The target is the C2 domain of human Tandem C2 domains nuclear protein.

Target sequence: DFGRLNVKLFYNSSVEQIWITVLQCRDLSWPSSYGDTPTVSIKGILTLPKPVHFKSSAKEGSNAIEFMETFVFAIKLQNLQTVRLVFKIQTQTPRKKTIGECSMSLRTLSTQEMDYSLDI

Starting nanobody (VHH) binder, numbered sequentially along the chain: QWQLVESGGGLVQAGGSLRLSCTASGFTISDYMMGWYRQTAGNEREWVAFIIDDSRISYADSVKGRFTISRDNAKNTVYLQMNSLKPEDTAVYYCATVPIERGGPLSWGQGTPVTVSS

A model of the two together, with the target as the first chain:
Amino acid sequence: DFGRLNVKLFYNSSVEQIWITVLQCRDLSWPSSYGDTPTVSIKGILTLPKPVHFKSSAKEGSNAIEFMETFVFAIKLQNLQTVRLVFKIQTQTPRKKTIGECSMSLRTLSTQEMDYSLDI
Amino acid sequence: QWQLVESGGGLVQAGGSLRLSCTASGFTISDYMMGWYRQTAGNEREWVAFIIDDSRISYADSVKGRFTISRDNAKNTVYLQMNSLKPEDTAVYYCATVPIERGGPLSWGQGTPVTVSS
């Protein structure tokens, strides 16, 4: 366990879009071998037949990192039945490295705005 | 460089009306979804309304029937007509945009404050 990633998801059926807000990473445990504090970004992937990728800005690493970034994509609700939302927590400095991963199924995505806490 | 510039905020009595404007420069809004968010101190930004075109418009439940979003592509401007204002509508209102086809992160204006007095 490396920590948790908090996200907010909303499917807006009136405009047929998924709204994904990357809120924060919490309870992060950094290995002592990291030296200087890395910068960290969250990479997201919607696993459609043609995958959709997105990436947050890079933030200074700590045990809690606030992103508060919203990503919007056009997608029909029926196309979400087999789609997963995958997040990769990546350092950008001193080198690019995936240090954690979490994901969730979108099969039961709410048409109400919902917060999720995902174990990394 | 691109910009979104909001205007039209101010102080208004409960029950009153305001019209917010958001003018884009550096890009053409016709290829973008345009919208409004609002934020009170200490809280996350809350979506208010979005428009893609005349047939694809969405409102938050708290503003349905009171607020109307519209766009004028020739003026590169999106509007938010706010009627029957309530003190709980007090917030900083932000214009937001994202490409319709590609999607991606929302881009924001600087915000325009609205205060609704009781």
């Amino acid at each position: 366990d490396f920590g948790r990633l908090n996200v907010k998801l909303f499917y807006n059926s009136s405009v047929e879009q998924i709204w994904i807000t990357v809120l924060q990473c919490r309870d992060l445990s950094w290995p002592s071998s990291y030296g200087d504090t890395p910068t960290v970004s969250i990479k997201g992937i919607l696993t459609l037949p043609k995958p959709v990728h997105f990436k947050s800005s890079a933030k200074e690493g700590s045990n809690a990192i606030e992103f508060m970034e919203t990503f919007v994509f056009a997608i029909k609700l029926q196309n979400l039945q087999t789609v997963r939302l995958v997040f990769k927590i990546q350092t950008q400095t001193p080198r690019k490295k995936t240090i954690g991963e979490c994901s969730m199924s979108l099969r039961t995505l709410s048409t109400q705005e919902m917060d999720y806490s995902l174990d990394i | 460089q691109w910009q979104l510039v909001e205007s039209g905020g101010g102080l208004v009595q409960a029950g009153g009306s305001l019209r917010l404007s958001c003018t884009a420069s550096g890009f053409t809004i016709s290829d973008y979804m345009m919208g409004w968010y609002r934020q009170t101190a200490g809280n996350e930004r809350e979506w208010v309304a979005f428009i893609i075109d005349d047939s694809r418009i969405s409102y938050a439940d708290s503003v349905k029937g009171r607020f109307t979003i519209s766009r004028d592509n020739a003026k590169n401007t999106v509007y938010l007509q706010m009627n029957s204002l309530k003190p709980e509508d007090t917030a900083v209102y932000y214009c937001a945009t994202v490409p319709i086809e590609r999607g991606g992160p929302l881009s924001w204006g600087q915000g325009t404050p609205v205060t609704v007095s009781s």

Nothing here has been assayed; all structures and effects on binding are a model's predictions.

In the binder's CDR3 loop, Gly104 makes a backbone-to-backbone hydrogen bond with target Val72. Does changing glycine 104 to tyrosine favour or disfavour binding?

Prediction: It strongly disfavours binding. The variant has no reliable placement on the target. Glycine may allow a close approach or a backbone shape that tyrosine cannot match.

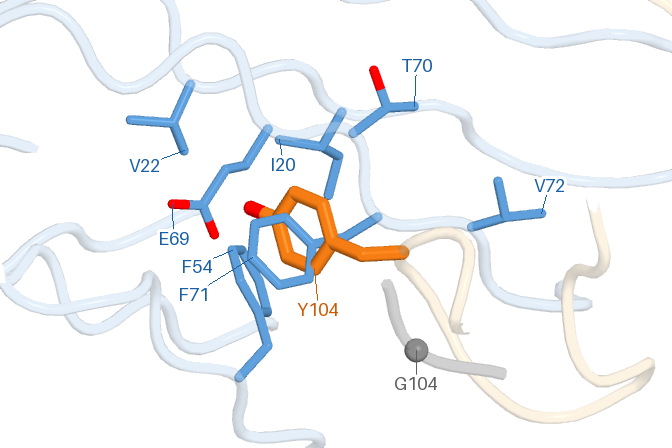
Glycine 104 to tyrosine is overlaid on the earlier pose, with the old residue grey, the new one orange and target residues, including Phe71 and Val72, blue. Throughout, dashed lines are the polar contacts of just the one model drawn; the text follows the consensus of the predictions, so the two can differ.

Does glycine 104 to methionine, at that same backbone contact with target Val72, improve binding, or is it a liability?

Prediction: It is a serious liability. Again no convincing complex forms. Methionine is flexible, so the difficulty probably goes beyond the rigidity of an aromatic ring.

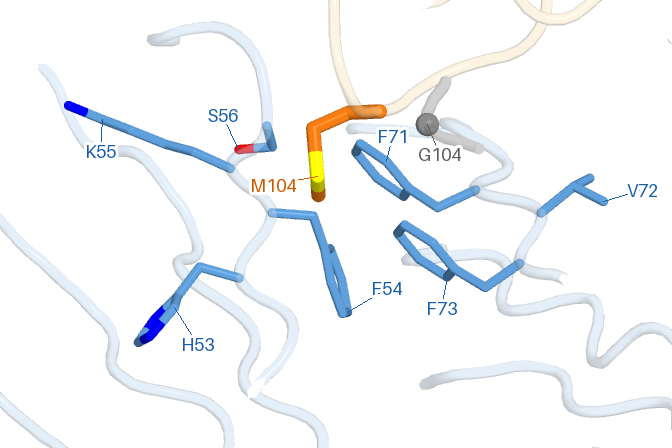
Glycine 104 to methionine is overlaid on the earlier pose near target Phe71, Val72 and Phe73.

Binder Ile52, in CDR2, rests against target Val15. Is there any binding penalty from isoleucine 52 to valine?

Prediction: None; it is a bonus, and this variant becomes the working design. Val52 keeps the hydrophobic contact with target Val15 using one carbon fewer. It may fit more comfortably, though the contact alone does not explain the gain.

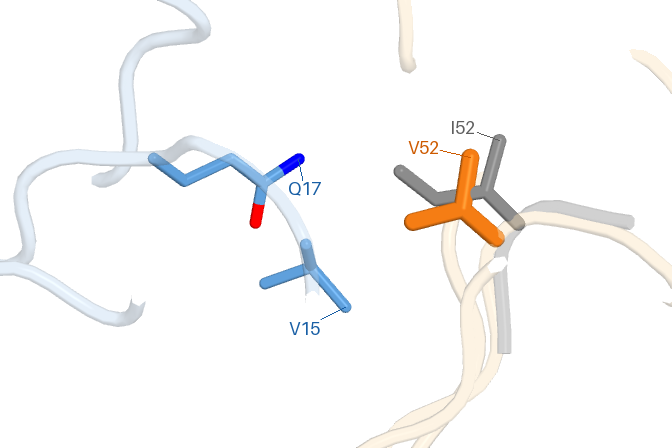
Isoleucine 52 to valine is shown beside target Val15 and Gln17.

Binder Arg56, in CDR2, only grazes target Ser14 and Val15. Does binding rise after changing arginine 56 to lysine?

Prediction: No, it stays about flat, and arginine is kept. Lys56 forms a salt bridge with target Glu16, while binder Glu44 picks up contact with target Met68. The new charge pair may only just repay the cost of shedding water.

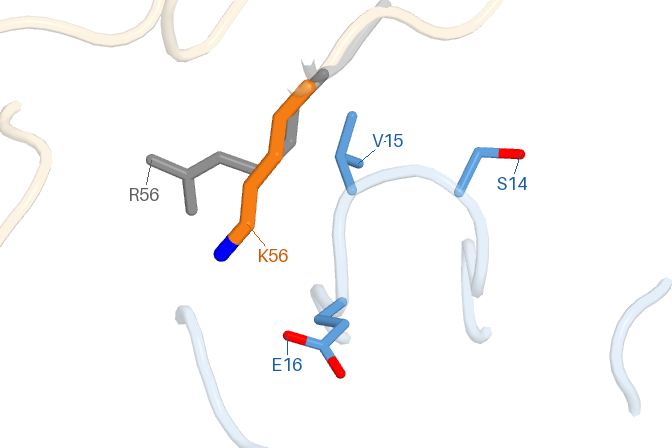
Arginine 56 to lysine is shown with target Ser14, Val15 and Glu16.

Binder Ser58, also in CDR2, hydrogen-bonds to target Asn12. Is binding favoured or disfavoured by serine 58 to glutamate?

Prediction: It is heavily disfavoured. The model cannot dock this variant with confidence. Glutamate is longer than serine and charged, and likely fits poorly where a small polar residue meets target Asn12.

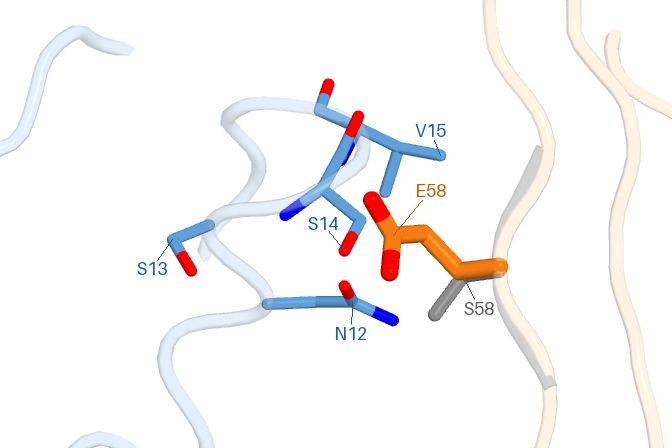
Serine 58 to glutamate is overlaid on the earlier pose near target Asn12, Ser13, Ser14 and Val15.

The working design's Val52 lies against target Val15. Is valine 52 to aspartate an improvement or a liability?

Prediction: It is a major liability, leaving no dependable bound arrangement. Aspartate is close to valine in size, so the likely problem is burying a charge against a hydrophobic side chain.

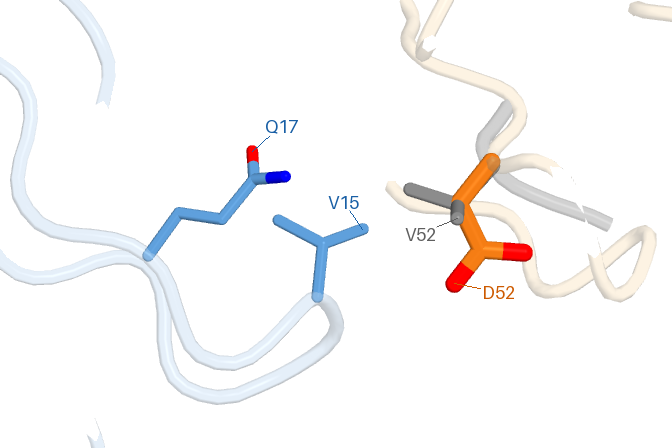
Valine 52 to aspartate is overlaid on the earlier pose beside target Val15 and Gln17.

Binder Gly103, in CDR3, lightly brushes target Val72 and Phe73. Any binding penalty from glycine 103 to tyrosine?

Prediction: Yes, a large one. The binder's position becomes uncertain. Despite its faint contacts, this glycine may let the loop turn so that neighbouring Gly104 can meet the target backbone.

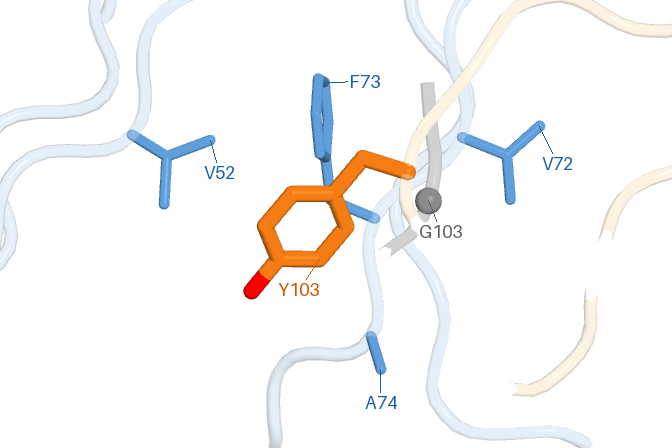
Glycine 103 to tyrosine is shown with target Val52, Val72, Phe73 and Ala74.

At that same light contact with target Val72 and Phe73, does binding rise after changing glycine 103 to asparagine?

Prediction: No, it falls sharply, and no trustworthy complex emerges. Asparagine is smaller than tyrosine and often replaces glycine in turns, so this position seems to need glycine's particular flexibility or minimal size.

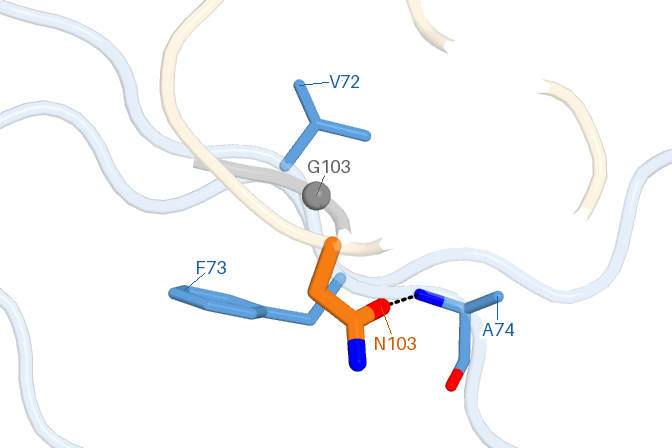
Glycine 103 to asparagine is shown with target Val72, Phe73 and Ala74.

Binder Leu106, in CDR3, shares a backbone hydrogen bond with target Thr70 and nestles against Thr70 and Val72. Does leucine 106 to arginine favour or disfavour binding?

Prediction: It greatly disfavours binding. The variant cannot be placed reliably. A long, charged side chain probably sacrifices the nonpolar packing that helps hold the two backbones together.

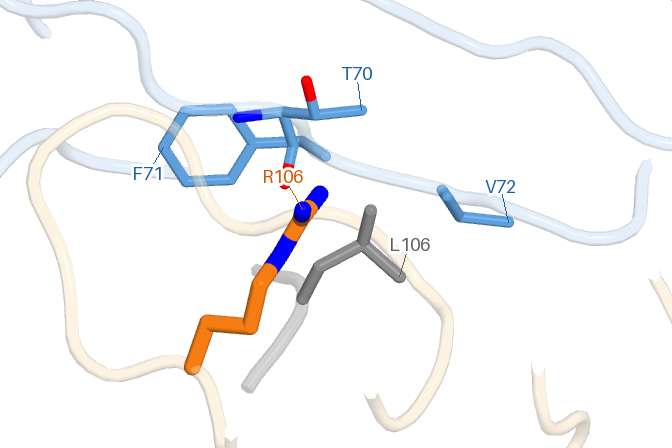
Leucine 106 to arginine is overlaid on the earlier pose along target Thr70, Phe71 and Val72.

Binder Gly104 pairs with the backbone of target Val72. Does glycine 104 to serine improve binding, or is it a liability?

Prediction: It is a severe liability. No clear binding mode remains. Serine is much smaller than tyrosine or methionine, which suggests that even a short side chain disturbs the pairing.

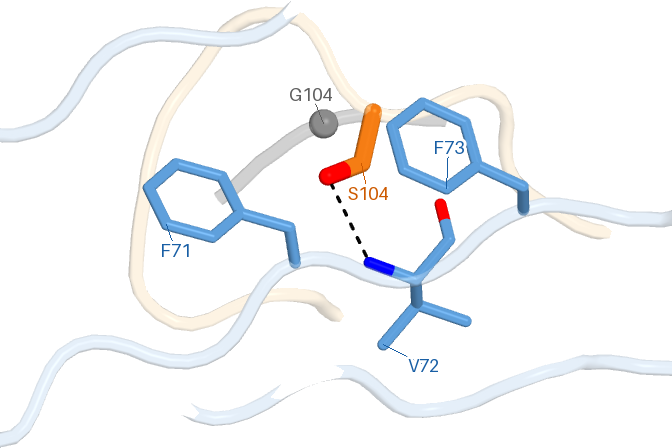
Glycine 104 to serine is shown with target Phe71, Val72 and Phe73.

Binder Val52 makes a nonpolar contact with target Val15. Does valine 52 to phenylalanine carry a binding penalty?

Prediction: Yes, a heavy one, with no credible docked structure. Phenylalanine is hydrophobic but probably too large, a reading consistent with valine's advantage over isoleucine.

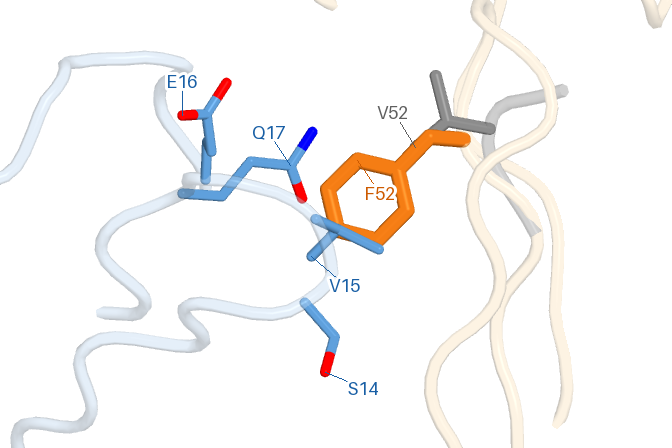
Valine 52 to phenylalanine is overlaid on the earlier pose near target Ser14, Val15, Glu16 and Gln17.

Binder Val98, in CDR3, sits against target Val72. Does binding rise after changing valine 98 to isoleucine?

Prediction: No, it drops steeply. The model no longer settles on a bound position. Both residues are branched and hydrophobic, so the likeliest reading is that there is no room for an extra carbon.

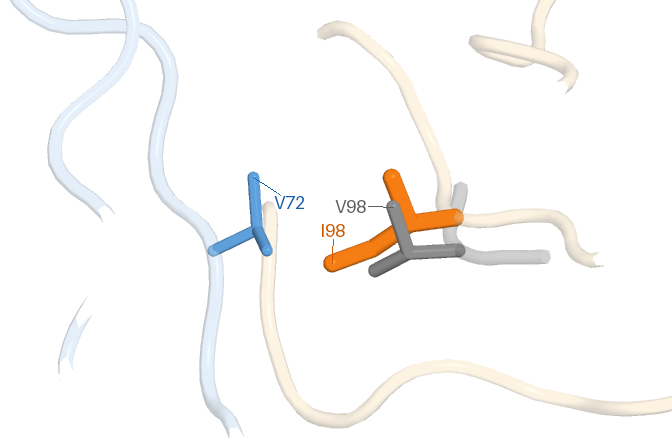
Valine 98 to isoleucine is shown beside target Val72.

Where binder Gly104 hydrogen-bonds to the backbone of target Val72, does glycine 104 to alanine favour or disfavour binding?

Prediction: It strongly disfavours binding. A single added methyl group leaves the complex in doubt. Together with tyrosine, methionine and serine, this suggests that the position lacks space for a side chain or needs backbone angles best suited to glycine.

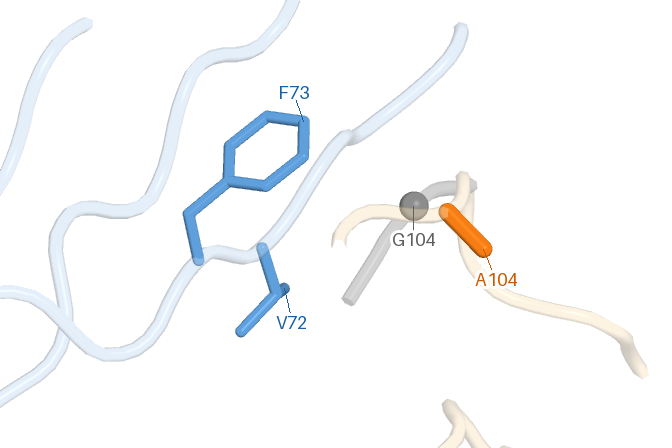
Glycine 104 to alanine is overlaid on the earlier pose beside target Val72 and Phe73.

Binder Pro105, in CDR3, leans on target Phe71. Does proline 105 to histidine improve binding, or is it a liability?

Prediction: It improves binding and joins Val52 in the working design. His105 keeps the contact with target Phe71 and both touches and hydrogen-bonds to target Glu69. Its ring can pack and donate a hydrogen bond at once, which plausibly suits this aromatic and acidic pair.

Shifts elsewhere may also contribute. Binder Met33 gains contact with target Val15 and Trp19, and binder Tyr37 hydrogen-bonds to that tryptophan, while binder Trp47 loses contact with it.

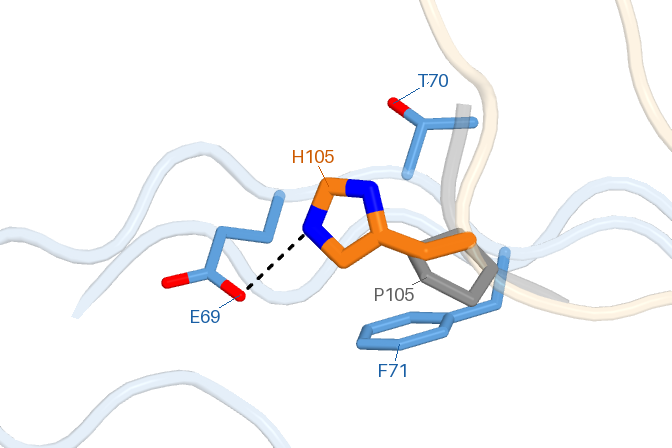
Proline 105 to histidine is shown with target Glu69, Thr70 and Phe71.

Binder Leu106 lies across target Thr70 and Val72, with a backbone hydrogen bond to Thr70. Any binding penalty from leucine 106 to isoleucine?

Prediction: Yes, a penalty, so leucine stays. Ile106 still touches both target residues, but the hydrogen bond is lost. Branching closer to the main chain may push the backbones out of alignment.

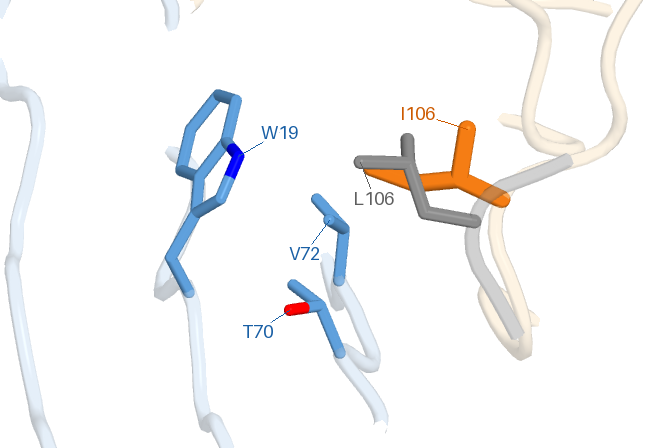
Leucine 106 to isoleucine is shown with target Trp19, Thr70 and Val72.

Binder Ile100, in CDR3, makes only glancing contact with target Gln17 and Ala74. Does binding rise after changing isoleucine 100 to alanine?

Prediction: No, it stays roughly level, and isoleucine is kept. Ala100 has no persistent target contact, and the larger side chain seems to contribute little directly.

Elsewhere, binder Met33 loses contact with target Val15, Gln17 and Trp19, and binder Glu44 nears the similarly charged target Asp115. Possibly offsetting this, binder Trp47 regains target Trp19 and binder Ser58 hydrogen-bonds to target Ser14.

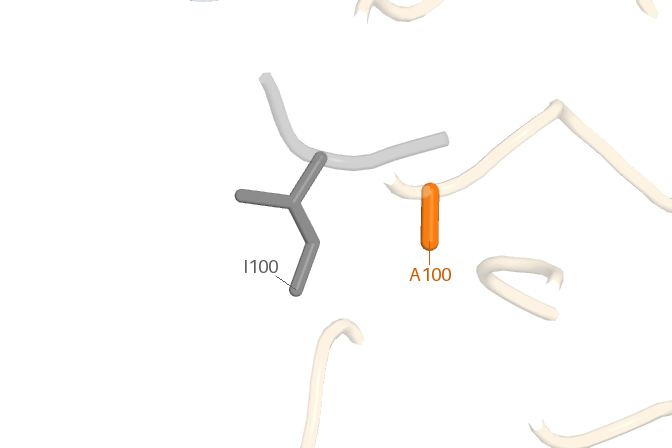
Isoleucine 100 to alanine is shown with no target residue near enough to draw.

Binder Leu106 packs against target Thr70 and Val72 while bonding to the Thr70 backbone. Does leucine 106 to glutamine favour or disfavour binding?

Prediction: It disfavours binding by a wide margin, and no reliable complex is found. Glutamine is similar in size but polar. Like arginine, it costs more than isoleucine does, suggesting that hydrophobic character matters most and shape refines the fit.

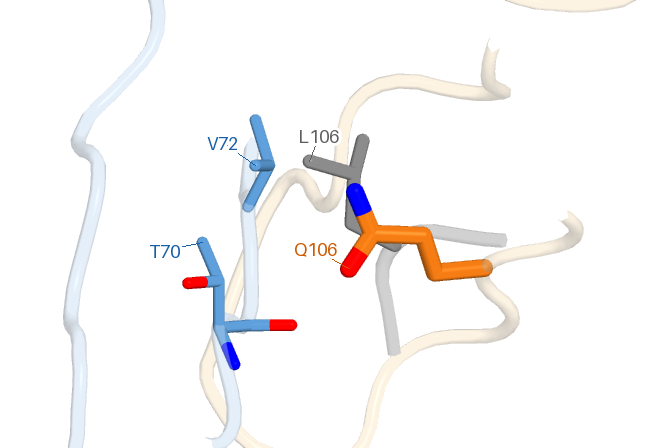
Leucine 106 to glutamine is overlaid on the earlier pose beside target Thr70 and Val72.

Binder Ile100 skims target Gln17 and Ala74. Is isoleucine 100 to histidine an improvement or a liability?

Prediction: It is a liability and is not kept. His100 finds no lasting partner on the target. Binder Met33 trades target Val15 and Trp19 for Val72, and target Trp19 loses its hydrogen bond to binder Tyr37 while regaining binder Trp47.

Binder Arg102 also comes near target Lys50, another positive charge. Since alanine is tolerated, the cost may come indirectly from a repositioned loop, though the contacts do not settle this.

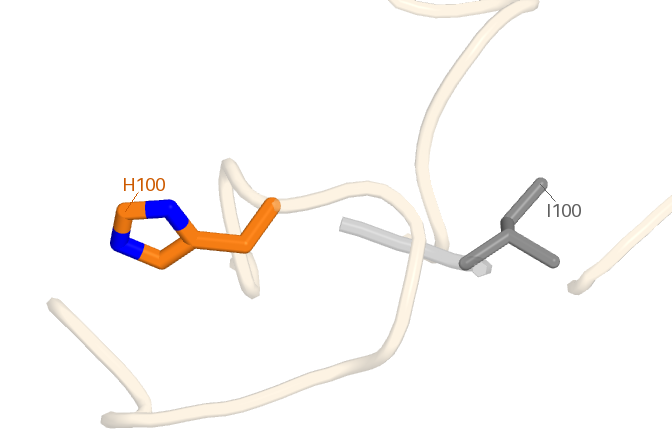
Isoleucine 100 to histidine is shown with the old binder overlaid on the new pose and no target residue within drawing range.

Binder Met33, in CDR1, touches target Val15, Gln17 and Trp19. Is there any binding penalty from methionine 33 to serine?

Prediction: None; it is a bonus, and the substitution is carried forward. Ser33 exchanges that packing for a hydrogen bond to target Gln17. Binder Trp47 regains contact with target Trp19, while binder Tyr37 loses its hydrogen bond to it. A small hydroxyl probably suits the glutamine's amide better than methionine does, and may let the two tryptophans settle together.

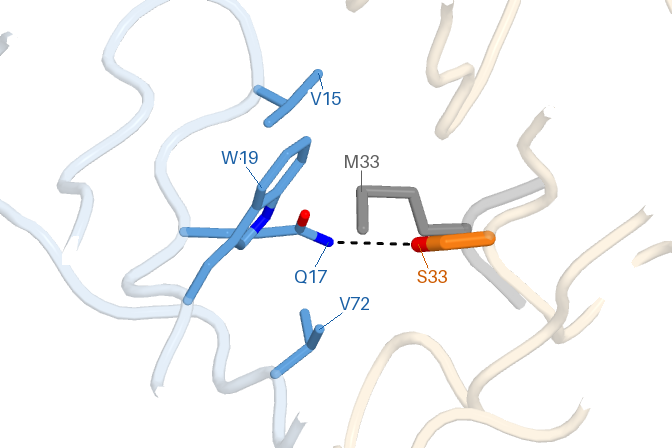
Methionine 33 to serine is shown with target Val15, Gln17, Trp19 and Val72.

The best design overall combines isoleucine 52 to valine, proline 105 to histidine and methionine 33 to serine. It is predicted to bind far better than the starting nanobody, and its interface is modelled with confidence.

Final sequence: QWQLVESGGGLVQAGGSLRLSCTASGFTISDYSMGWYRQTAGNEREWVAFIVDDSRISYADSVKGRFTISRDNAKNTVYLQMNSLKPEDTAVYYCATVPIERGGHLSWGQGTPVTVSS

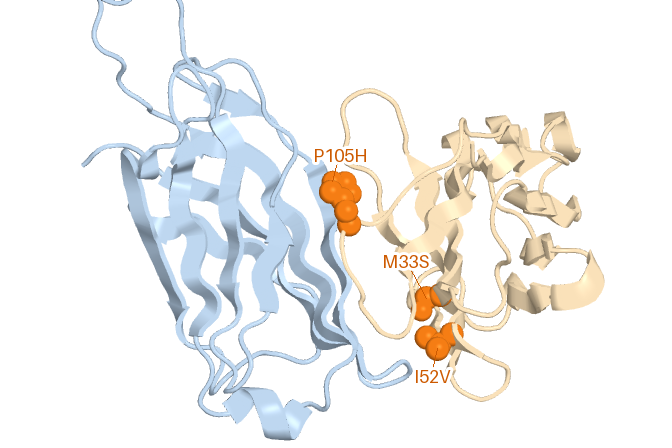
The whole final complex shows the target in pale blue and the binder in pale orange, with side chains that differ from the start as orange spheres.

For this target, the predictions favour a CDR3 that pairs with a target strand, through backbone hydrogen bonds from binder Gly104 to target Val72 and binder Leu106 to target Thr70. Among the residues tried, that loop does best with glycine at 103 and 104, leucine at 106 and valine at 98. Histidine at 105 serves both target Glu69 and Phe71.

Outside CDR3, they favour a compact hydrophobic residue at binder position 52 against target Val15, and small hydrogen-bonding residues at 33 and 58 for target Gln17 and Asn12. Binder Trp47 and Phe50 cover target Trp19, with Trp47 also reaching target Phe10. Binder Glu44 forms a salt bridge with target Lys8, although it lies near target Asp115. No variant tests those three binder positions.

The predictions argue against any side chain at binder positions 103 and 104, extra bulk at 52 or 98, acidic residues at 52 or 58, and polar residues or branching next to the backbone at 106. Lysine at 56 and alanine at 100 are tolerated without predicted gain, while histidine at 100 is best avoided.